# Shaping a nanobody for a Fido domain-containing protein

The target is a Fido domain-containing protein from Candidatus Uhrbacteria: MSNLWYPNFEELNEWVEFLQKDVVGTIFLPPNLNQTWITCMLRCFQLTAIHPDGQDLFQTAARLFYKIVKNHVLVDGNKRSAVICTFYFFIENHQYLLIPPEEMYLLAIEIASSPGSEFMDVMIQNLSEVFQKNTKFSL

The starting nanobody, numbered sequentially along its chain, is: QVQLVESGGGLVQAGDSLRLSCAASGRTFLILELGWFRQAPGKERERVASIRISSSRTDYADSVKGRFTISRDNAKRTLYLQMNTLKPEDTAVYYCAAAAIGGGEYWGQGTQVTVSS

Computed backbone of the complex, before any changes:
Amino acid sequence: MSNLWYPNFEELNEWVEFLQKDVVGTIFLPPNLNQTWITCMLRCFQLTAIHPDGQDLFQTAARLFYKIVKNHVLVDGNKRSAVICTFYFFIENHQYLLIPPEEMYLLAIEIASSPGSEFMDVMIQNLSEVFQKNTKFSL
Amino acid sequence: QVQLVESGGGLVQAGDSLRLSCAASGRTFLILELGWFRQAPGKERERVASIRISSSRTDYADSVKGRFTISRDNAKRTLYLQMNTLKPEDTAVYYCAAAAIGGGEYWGQGTQVTVSS
Repeated sequence: MSNLWYPNFEELNEWVEFLQKDVVGTIFLPPNLNQTWITCMLRCFQLTAIHPDGQDLFQTAARLFYKIVKNHVLVDGNKRSAVICTFYFFIENHQYLLIPPEEMYLLAIEIASSPGSEFMDVMIQNLSEVFQKNTKFSL
Repeated sequence: QVQLVESGGGLVQAGDSLRLSCAASGRTFLILELGWFRQAPGKERERVASIRISSSRTDYADSVKGRFTISRDNAKRTLYLQMNTLKPEDTAVYYCAAAAIGGGEYWGQGTQVTVSS
């Protein structure tokens, strides 16, 4: 039985504190890692968790990634936020995502430039398959 | 690039305590999980304990539960393994390991722990 882990407010705050203290000079760090960021990401995780696929790790990760990018949940940094949240979602659910962060960012660009919602299900399915082929169990 | 350097190993008596340290440097923001592994002569390397960096959640091998404690000091970029009630069976080379964004794995050179009867 799968029992996917989803972050709460306090856990998202831990991500922000870690990223702000230890991160130097990367194009993959979202800007404005603040309380607004936490609230927006929490909402995204909560909506993803209640979806009928919300206990399928790869479908959930793909939906989360797609929705953060496509729905413009932040003023700026949606692609970078999707990348970081997806890596952390996988590790907290005992998987290492093996895709380099630059390639993840390119996937985010492709999603952002894609047609509207009529292609959403196909894109999420394709992302899920990409993620499934590129993970391994954590340490 | 992440570099890991272990310290704190040595020769101790059964029942003693020992604390291992692992200093992490380089692009440490990439780290998702840190862990201690050990390898005794003629045996496969095994996970001893691990800690998820963002959430501080830990896992332990059954053989060390209640005796070993993994912890991290984020400000010092240092991972610790407190080993209490050591047994001869704990004799091994202990390795610090990191798993990073993009699937990178980084390993230290190892530190020898020898527990005599």

All structures and outcomes here are computed rather than measured, so real binding may differ.

## The CDR1 and CDR3 loops

Is the F29Y/G35R/G102L variant an improvement over the starting design? No, it is predicted to be a step backward. In the starting binder, Phe29 of CDR1 rests on the target's Val23 and Thr26, while Gly102 of CDR3 skims the target's Leu97 to Pro101 stretch. Replacing glycines with large side chains may cause crowding, but the variant cannot be placed reliably, so the cause is uncertain.

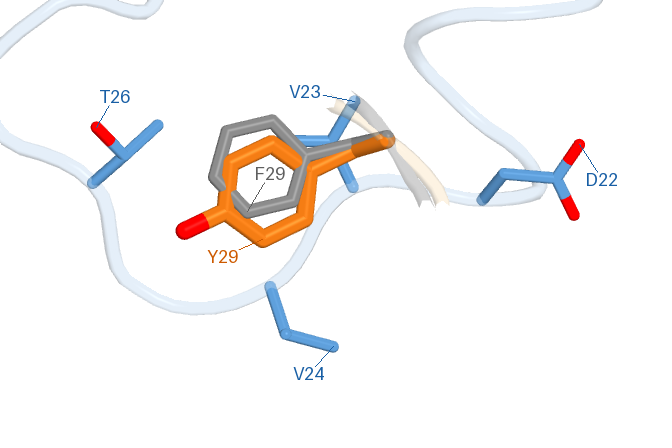
F29Y, laid onto the starting pose near target Asp22, Val23 and Thr26, with the old side chain gray, the new one orange and target residues blue. Each close-up shows one of several predicted models, with close polar atoms joined by dashes; the text goes by what most predictions agree on, which may be fewer bonds.

Tighter or looser binding after F29W/L32Q/E33R? Looser, by prediction. The binder's Leu32 normally lies against target Tyr88 and Ile91, and its Glu33 hydrogen-bonds to target Tyr96 and the Leu139 backbone. Making the leucine polar or reversing the glutamate's charge could spoil these contacts, though no dependable pose emerges to show it.

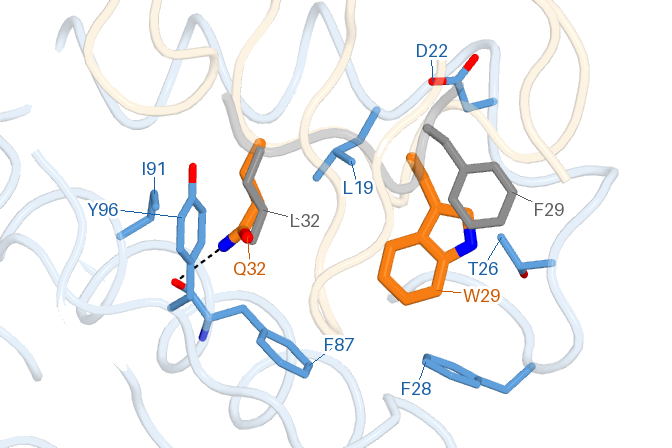
F29W and L32Q, with target Thr26, Phe28, Phe87 and Ile91.

How does G102V/G103S/E105M bind compared with the starting design? It is expected to bind more weakly. Methionine cannot keep the salt bridge between binder Glu105 and target Lys136, and losing the glycines may restrict how CDR3 bends. Again the variant's placement is too uncertain to say more.

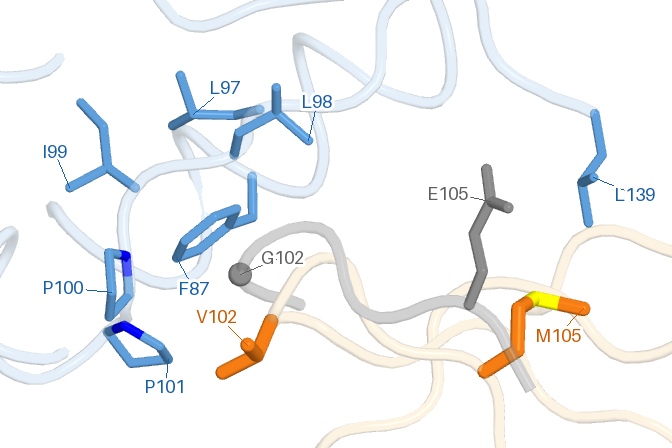
G102V and E105M, with target Phe87, Leu97 through Pro101, and Leu139.

Would you estimate that I101M strengthens, weakens or preserves binding? It strengthens it greatly, by this prediction, and becomes the current lead. Ile101 in the binder's CDR3 touches target Phe87 and Pro101; methionine keeps both and also reaches Ile84. Its longer, unbranched side chain probably fits further into this hydrophobic patch. Elsewhere, binder Arg52 trades a hydrogen bond to target His94 for one to Ser138.

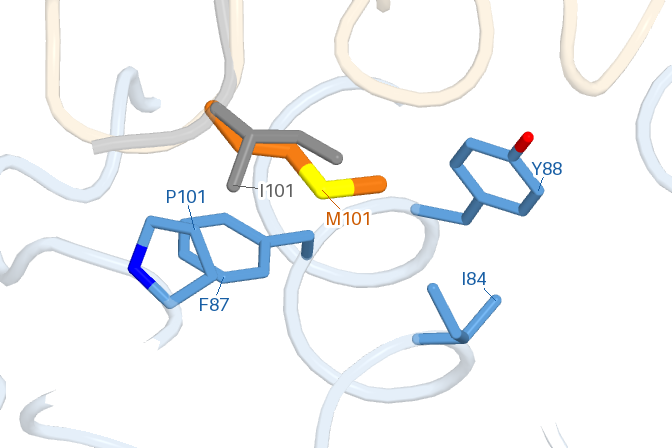
I101M among target Ile84, Phe87, Tyr88 and Pro101.

If F29S/L34M/M101F were made, would binding suffer? Yes, predicted binding suffers badly. Binder Phe29 now covers target Val23, Thr26, Phe28 and Leu29, whereas serine meets Asp22 and Val24 in a shifted pose. Binder Phe101 keeps methionine's partners and adds target Tyr88, and position 34 makes no steady contact either way. Lost hydrophobic cover in CDR1 or rigid bulk in CDR3 could be responsible.

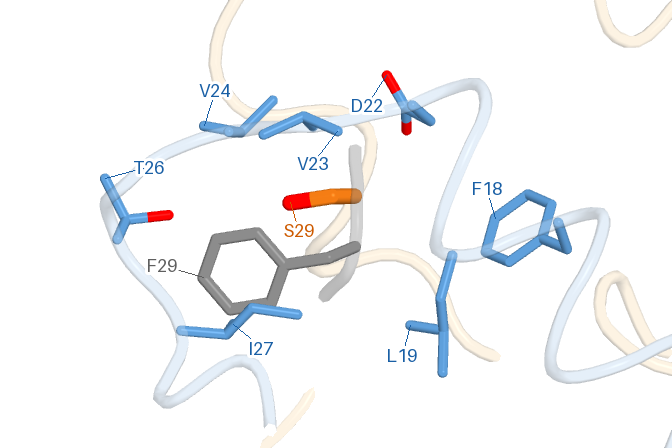
F29S beside target Asp22, Val23, Val24 and Thr26.

Does A99V improve on the current lead? No, it is predicted to be on par, and it is not kept. Alanine and valine both lean on target Tyr96 from CDR3, so the extra methyl groups find no new partner here.

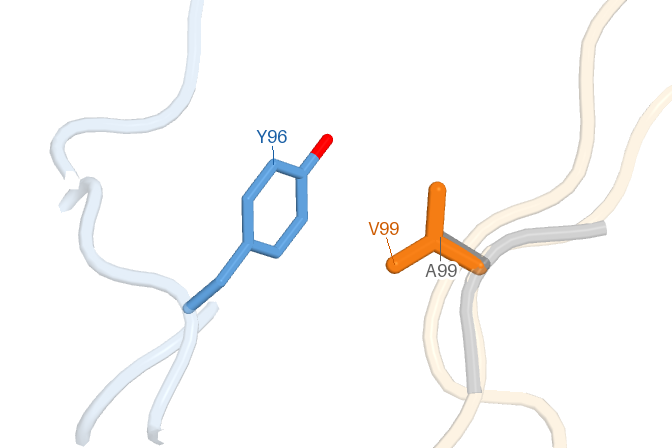
A99V next to target Tyr96.

## CDR2 and the target's Phe18

Is binding tighter or looser with I53L? Looser, as modelled. Either side chain sits against Phe18 on a target helix, while nearby binder Ser55 loses its packing against target Glu92. Moving the side chain's branch point may nudge CDR2, but the contacts explain little.

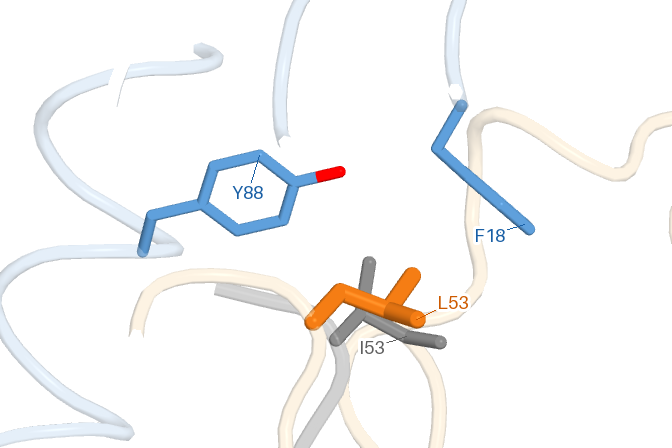
I53L with target Phe18 and Tyr88.

How does I53F/S54L/M101V compare with the current lead? Its computed binding is weaker. The pose shifts, and binder Phe53 meets target Asp22 instead of Phe18. Binder Leu54 gains hydrophobic neighbours but gives up serine's hydrogen bonds to target Trp15 and Glu92. The binder's shorter Val101 no longer reaches target Ile84, which fits the idea that length helps there, although this step cannot separate the effects.

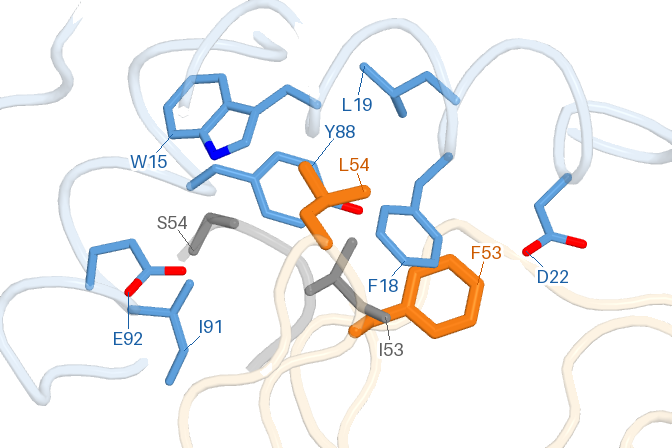
S54L and I53F, with target Trp15, Phe18, Asp22, Tyr88 and Glu92.

## CDR1 and its neighbours on the target

Should L30I/L32F/G102D strengthen, weaken or preserve binding? It weakens it sharply, by this estimate. In the current lead, binder Gly102 makes a backbone-to-backbone hydrogen bond with Leu97 on a target strand; aspartate makes no steady contact at all. As the pose moves, binder Phe32 exchanges target Tyr88 for Tyr96, and binder Ile30 meets target Phe18. A charge beside the nonpolar strand is one plausible cost.

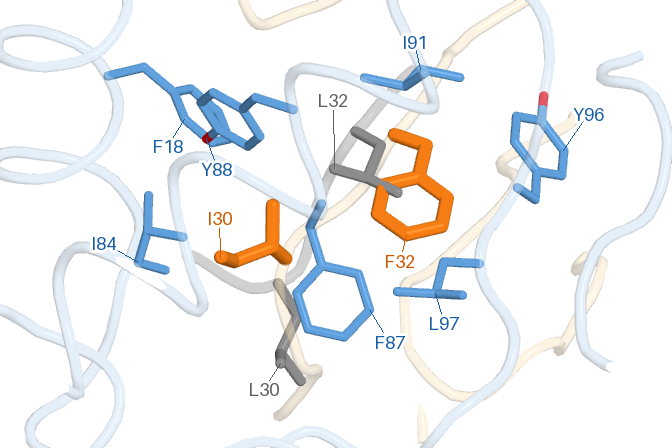
L32F and L30I, with target Phe18, Phe87, Tyr88, Ile91 and Tyr96.

Would binding suffer from L30F alone? Yes, it is expected to. Binder Leu30 only grazes target Pro101, whereas phenylalanine settles against both Pro101 and Phe28. In CDR2, however, Ser55 loses its packing with target Trp5 and Glu92, and Arg52 its bond to target Ser138. A local gain apparently comes at another loop's expense.

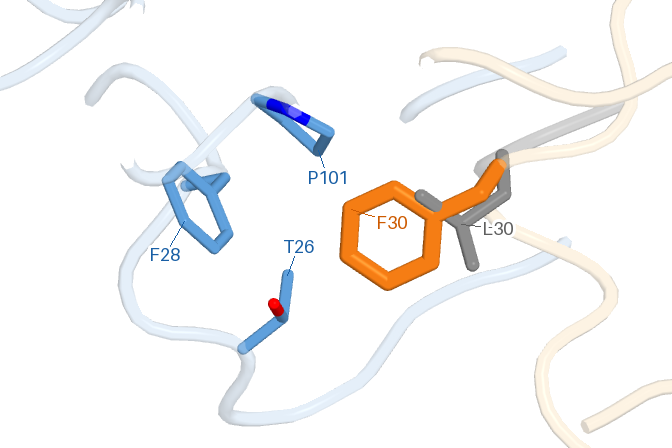
L30F near target Thr26, Phe28 and Pro101.

Is R27S/L32F/G102L an improvement over the current lead? No, the prediction is a large step backward, with no trustworthy pose. Binder Arg27 only brushes target Phe28 and Glu102, so suspicion falls more on enlarging the binder's well-packed Leu32 or its strand-pairing Gly102. Neither mutation is tested alone.

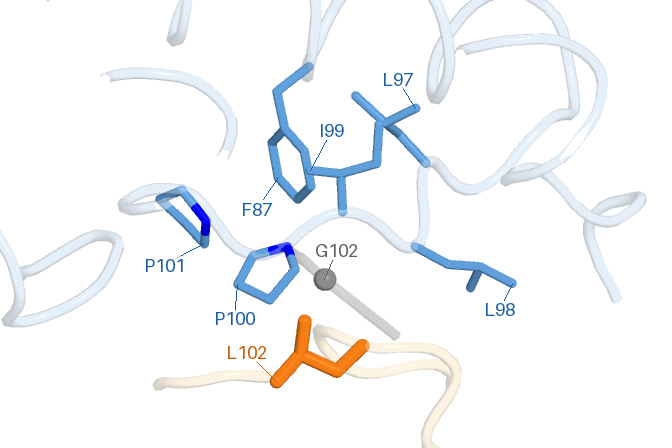
G102L beside target Phe87 and Leu97 through Pro101.

## CDR2 around the target's Glu92

Tighter or looser after S55L/D59Q/G102Q? Much looser, by prediction. Binder Ser55 hydrogen-bonds to target Glu92 through both side chain and backbone, while leucine, lacking a hydroxyl, touches only target Glu11. Binder Gln102 loses the backbone bond to target Leu97, and position 59 has no steady contact before or after. The pose shifts, perhaps because polar anchors fail in CDR2 and CDR3 together.

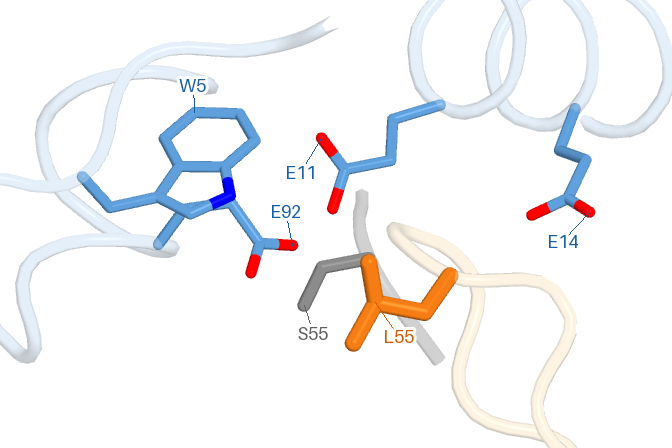
S55L with target Trp5, Glu11, Glu14 and Glu92.

How does E33Q/R52I/S54P bind relative to the current lead? It is predicted to bind more tightly, and all three mutations are carried forward. In a shifted pose, binder Gln33 trades glutamate's hydrogen bond to target Tyr96 for packing against Ile91 and Leu139 and a bond to the Leu139 backbone. Binder Ile52 stays on target Ile91 and Glu92 without arginine's salt bridge or hydrogen bonds. Binder Pro54 likewise sheds serine's hydrogen bonds but keeps the rings of target Trp15 and Tyr88.

Binder Phe37 and Ala99 also close in on target Leu139. Better nonpolar packing, and possibly a CDR2 stiffened by proline, seem to outweigh the lost polar contacts, though the credit belongs to the set.

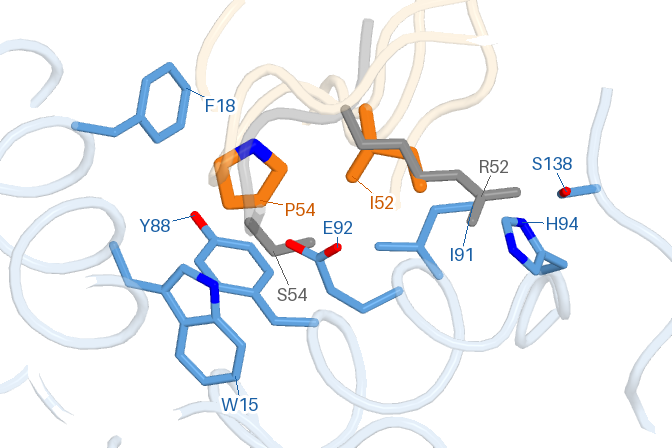
S54P and R52I, with target Trp15, Tyr88, Ile91 and Glu92.

What is your estimate for S50N/S55G/G102A: stronger, weaker or unchanged? Far weaker, as computed. Binder Asn50 gains a hydrogen bond to the target's Leu139 backbone, and binder Ala102 bonds to the target's Leu97 backbone and touches Pro100. Against this, binder Gly55 loses serine's bond to target Glu92, and the CDR3 backbone loses its bonds to target Tyr96. Those losses, or a floppier CDR2, may dominate.

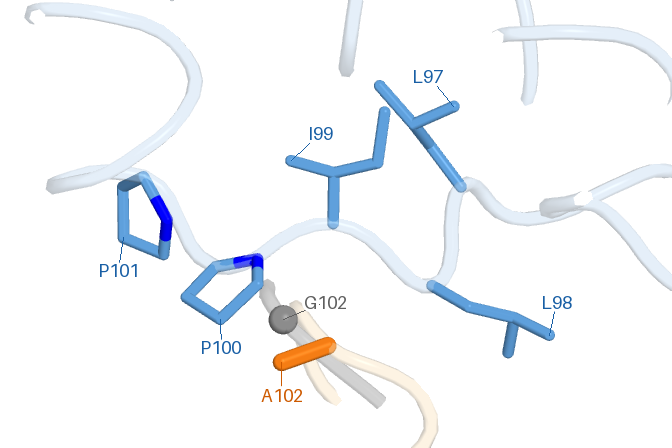
G102A alongside target Leu97 through Pro101.

## Aliphatic side chains across the loops

If I31L were made, would binding suffer? No, it is expected to hold steady, and the current lead stays as it is. Binder Ile31 has no lasting contact with the target, and leucine only just reaches target Phe18, consistent with a peripheral position.

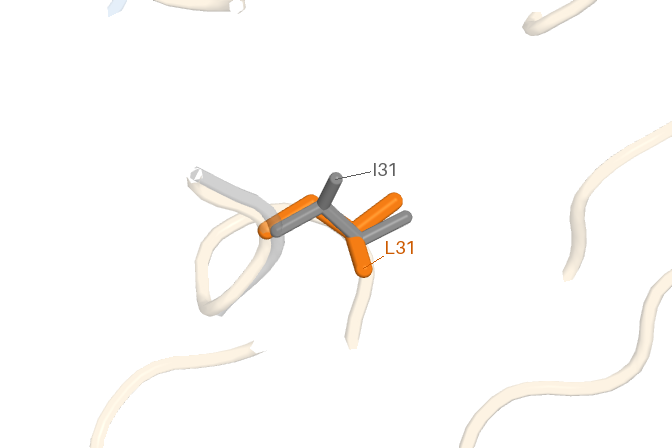
I31L, with no target residue close enough to be drawn.

Is I31L/I53L/A99V an improvement over the current lead? Yes, it is a predicted improvement, and it takes over as the lead. Binder Leu31 grazes target Phe18, binder Leu53 keeps isoleucine's contact with that ring, and binder Val99 keeps alanine's contacts with target Tyr96 and Leu139. The gains lie elsewhere: the backbones of binder Ser55 and Gly102 bond to target Glu92 and Leu97 respectively, and binder Ala97 meets target Leu139, although CDR3's backbone bonds to target Tyr96 disappear.

Alone, I31L is neutral, and on an earlier lead A99V is neutral and I53L harmful. Their value therefore seems to depend on one another or on the surrounding sequence.

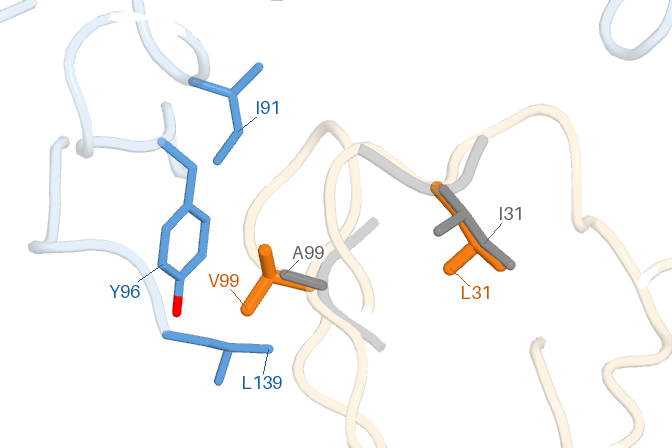
A99V and I31L, with target Ile91, Tyr96 and Leu139.

Does L32S make binding tighter or looser? Much looser, in the prediction. Binder Leu32 spans target Tyr88 and Ile91, while serine reaches only Ile91. Binder Phe29 also slips off target Phe28, and binder Ser55 loses its backbone bond to target Glu92. A small polar residue probably leaves this hydrophobic helix face poorly covered.

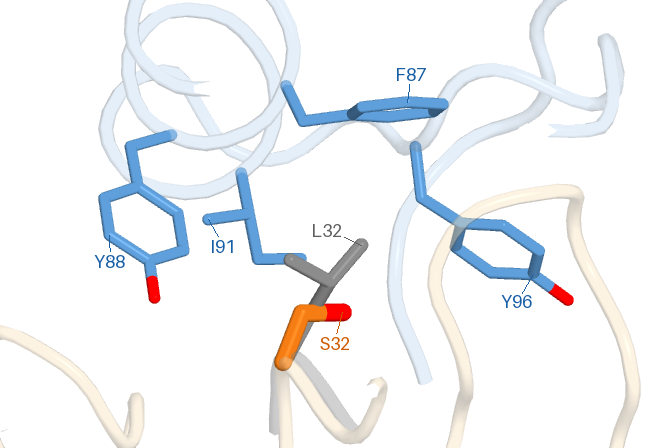
L32S facing target Phe87, Tyr88, Ile91 and Tyr96.

## The whole interface

The best design carries I31L/E33Q/R52I/I53L/S54P/A99V/I101M. Its interface is modelled with confidence, and it is predicted to bind far better than the start.

Its sequence is: QVQLVESGGGLVQAGDSLRLSCAASGRTFLLLQLGWFRQAPGKERERVASIILPSSRTDYADSVKGRFTISRDNAKRTLYLQMNTLKPEDTAVYYCAAVAMGGGEYWGQGTQVTVSS

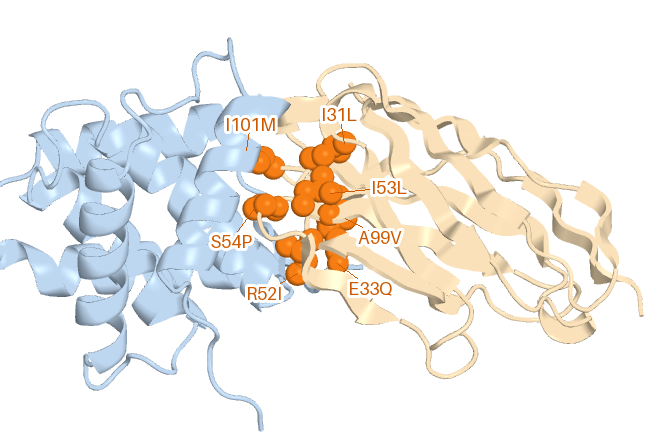
The final complex, with the target pale blue, the binder pale orange and side chains that differ from the start as orange spheres.

What does this target want from a binder? The predictions favor well-fitted hydrophobic side chains on the target helix bearing Phe87, Tyr88 and Ile91. Single mutations give the clearest evidence: flexible methionine at binder position 101, and leucine rather than serine at 32. Combined mutations support nonpolar Ile52, Leu53 and Pro54 in the binder's CDR2, against target Ile91, Phe18 and Trp15, and binder Gln33 and Val99 around target Leu139.

Around that core, the favored designs keep the binder's aromatic Phe29 on the target's Thr26 loop, its Ser55 hydroxyl and Arg57 charge at target Glu92, and its Gly102 and Gly103 paired with the target's Leu97 backbone. Every variant replacing binder Phe29, Ser55 or Gly102 fares worse, though always alongside other mutations. The predictions also discourage phenylalanine at binder position 30 and, less directly, at 32, 53 and 101: a larger side chain may find new contacts while unsettling the neighbouring loops.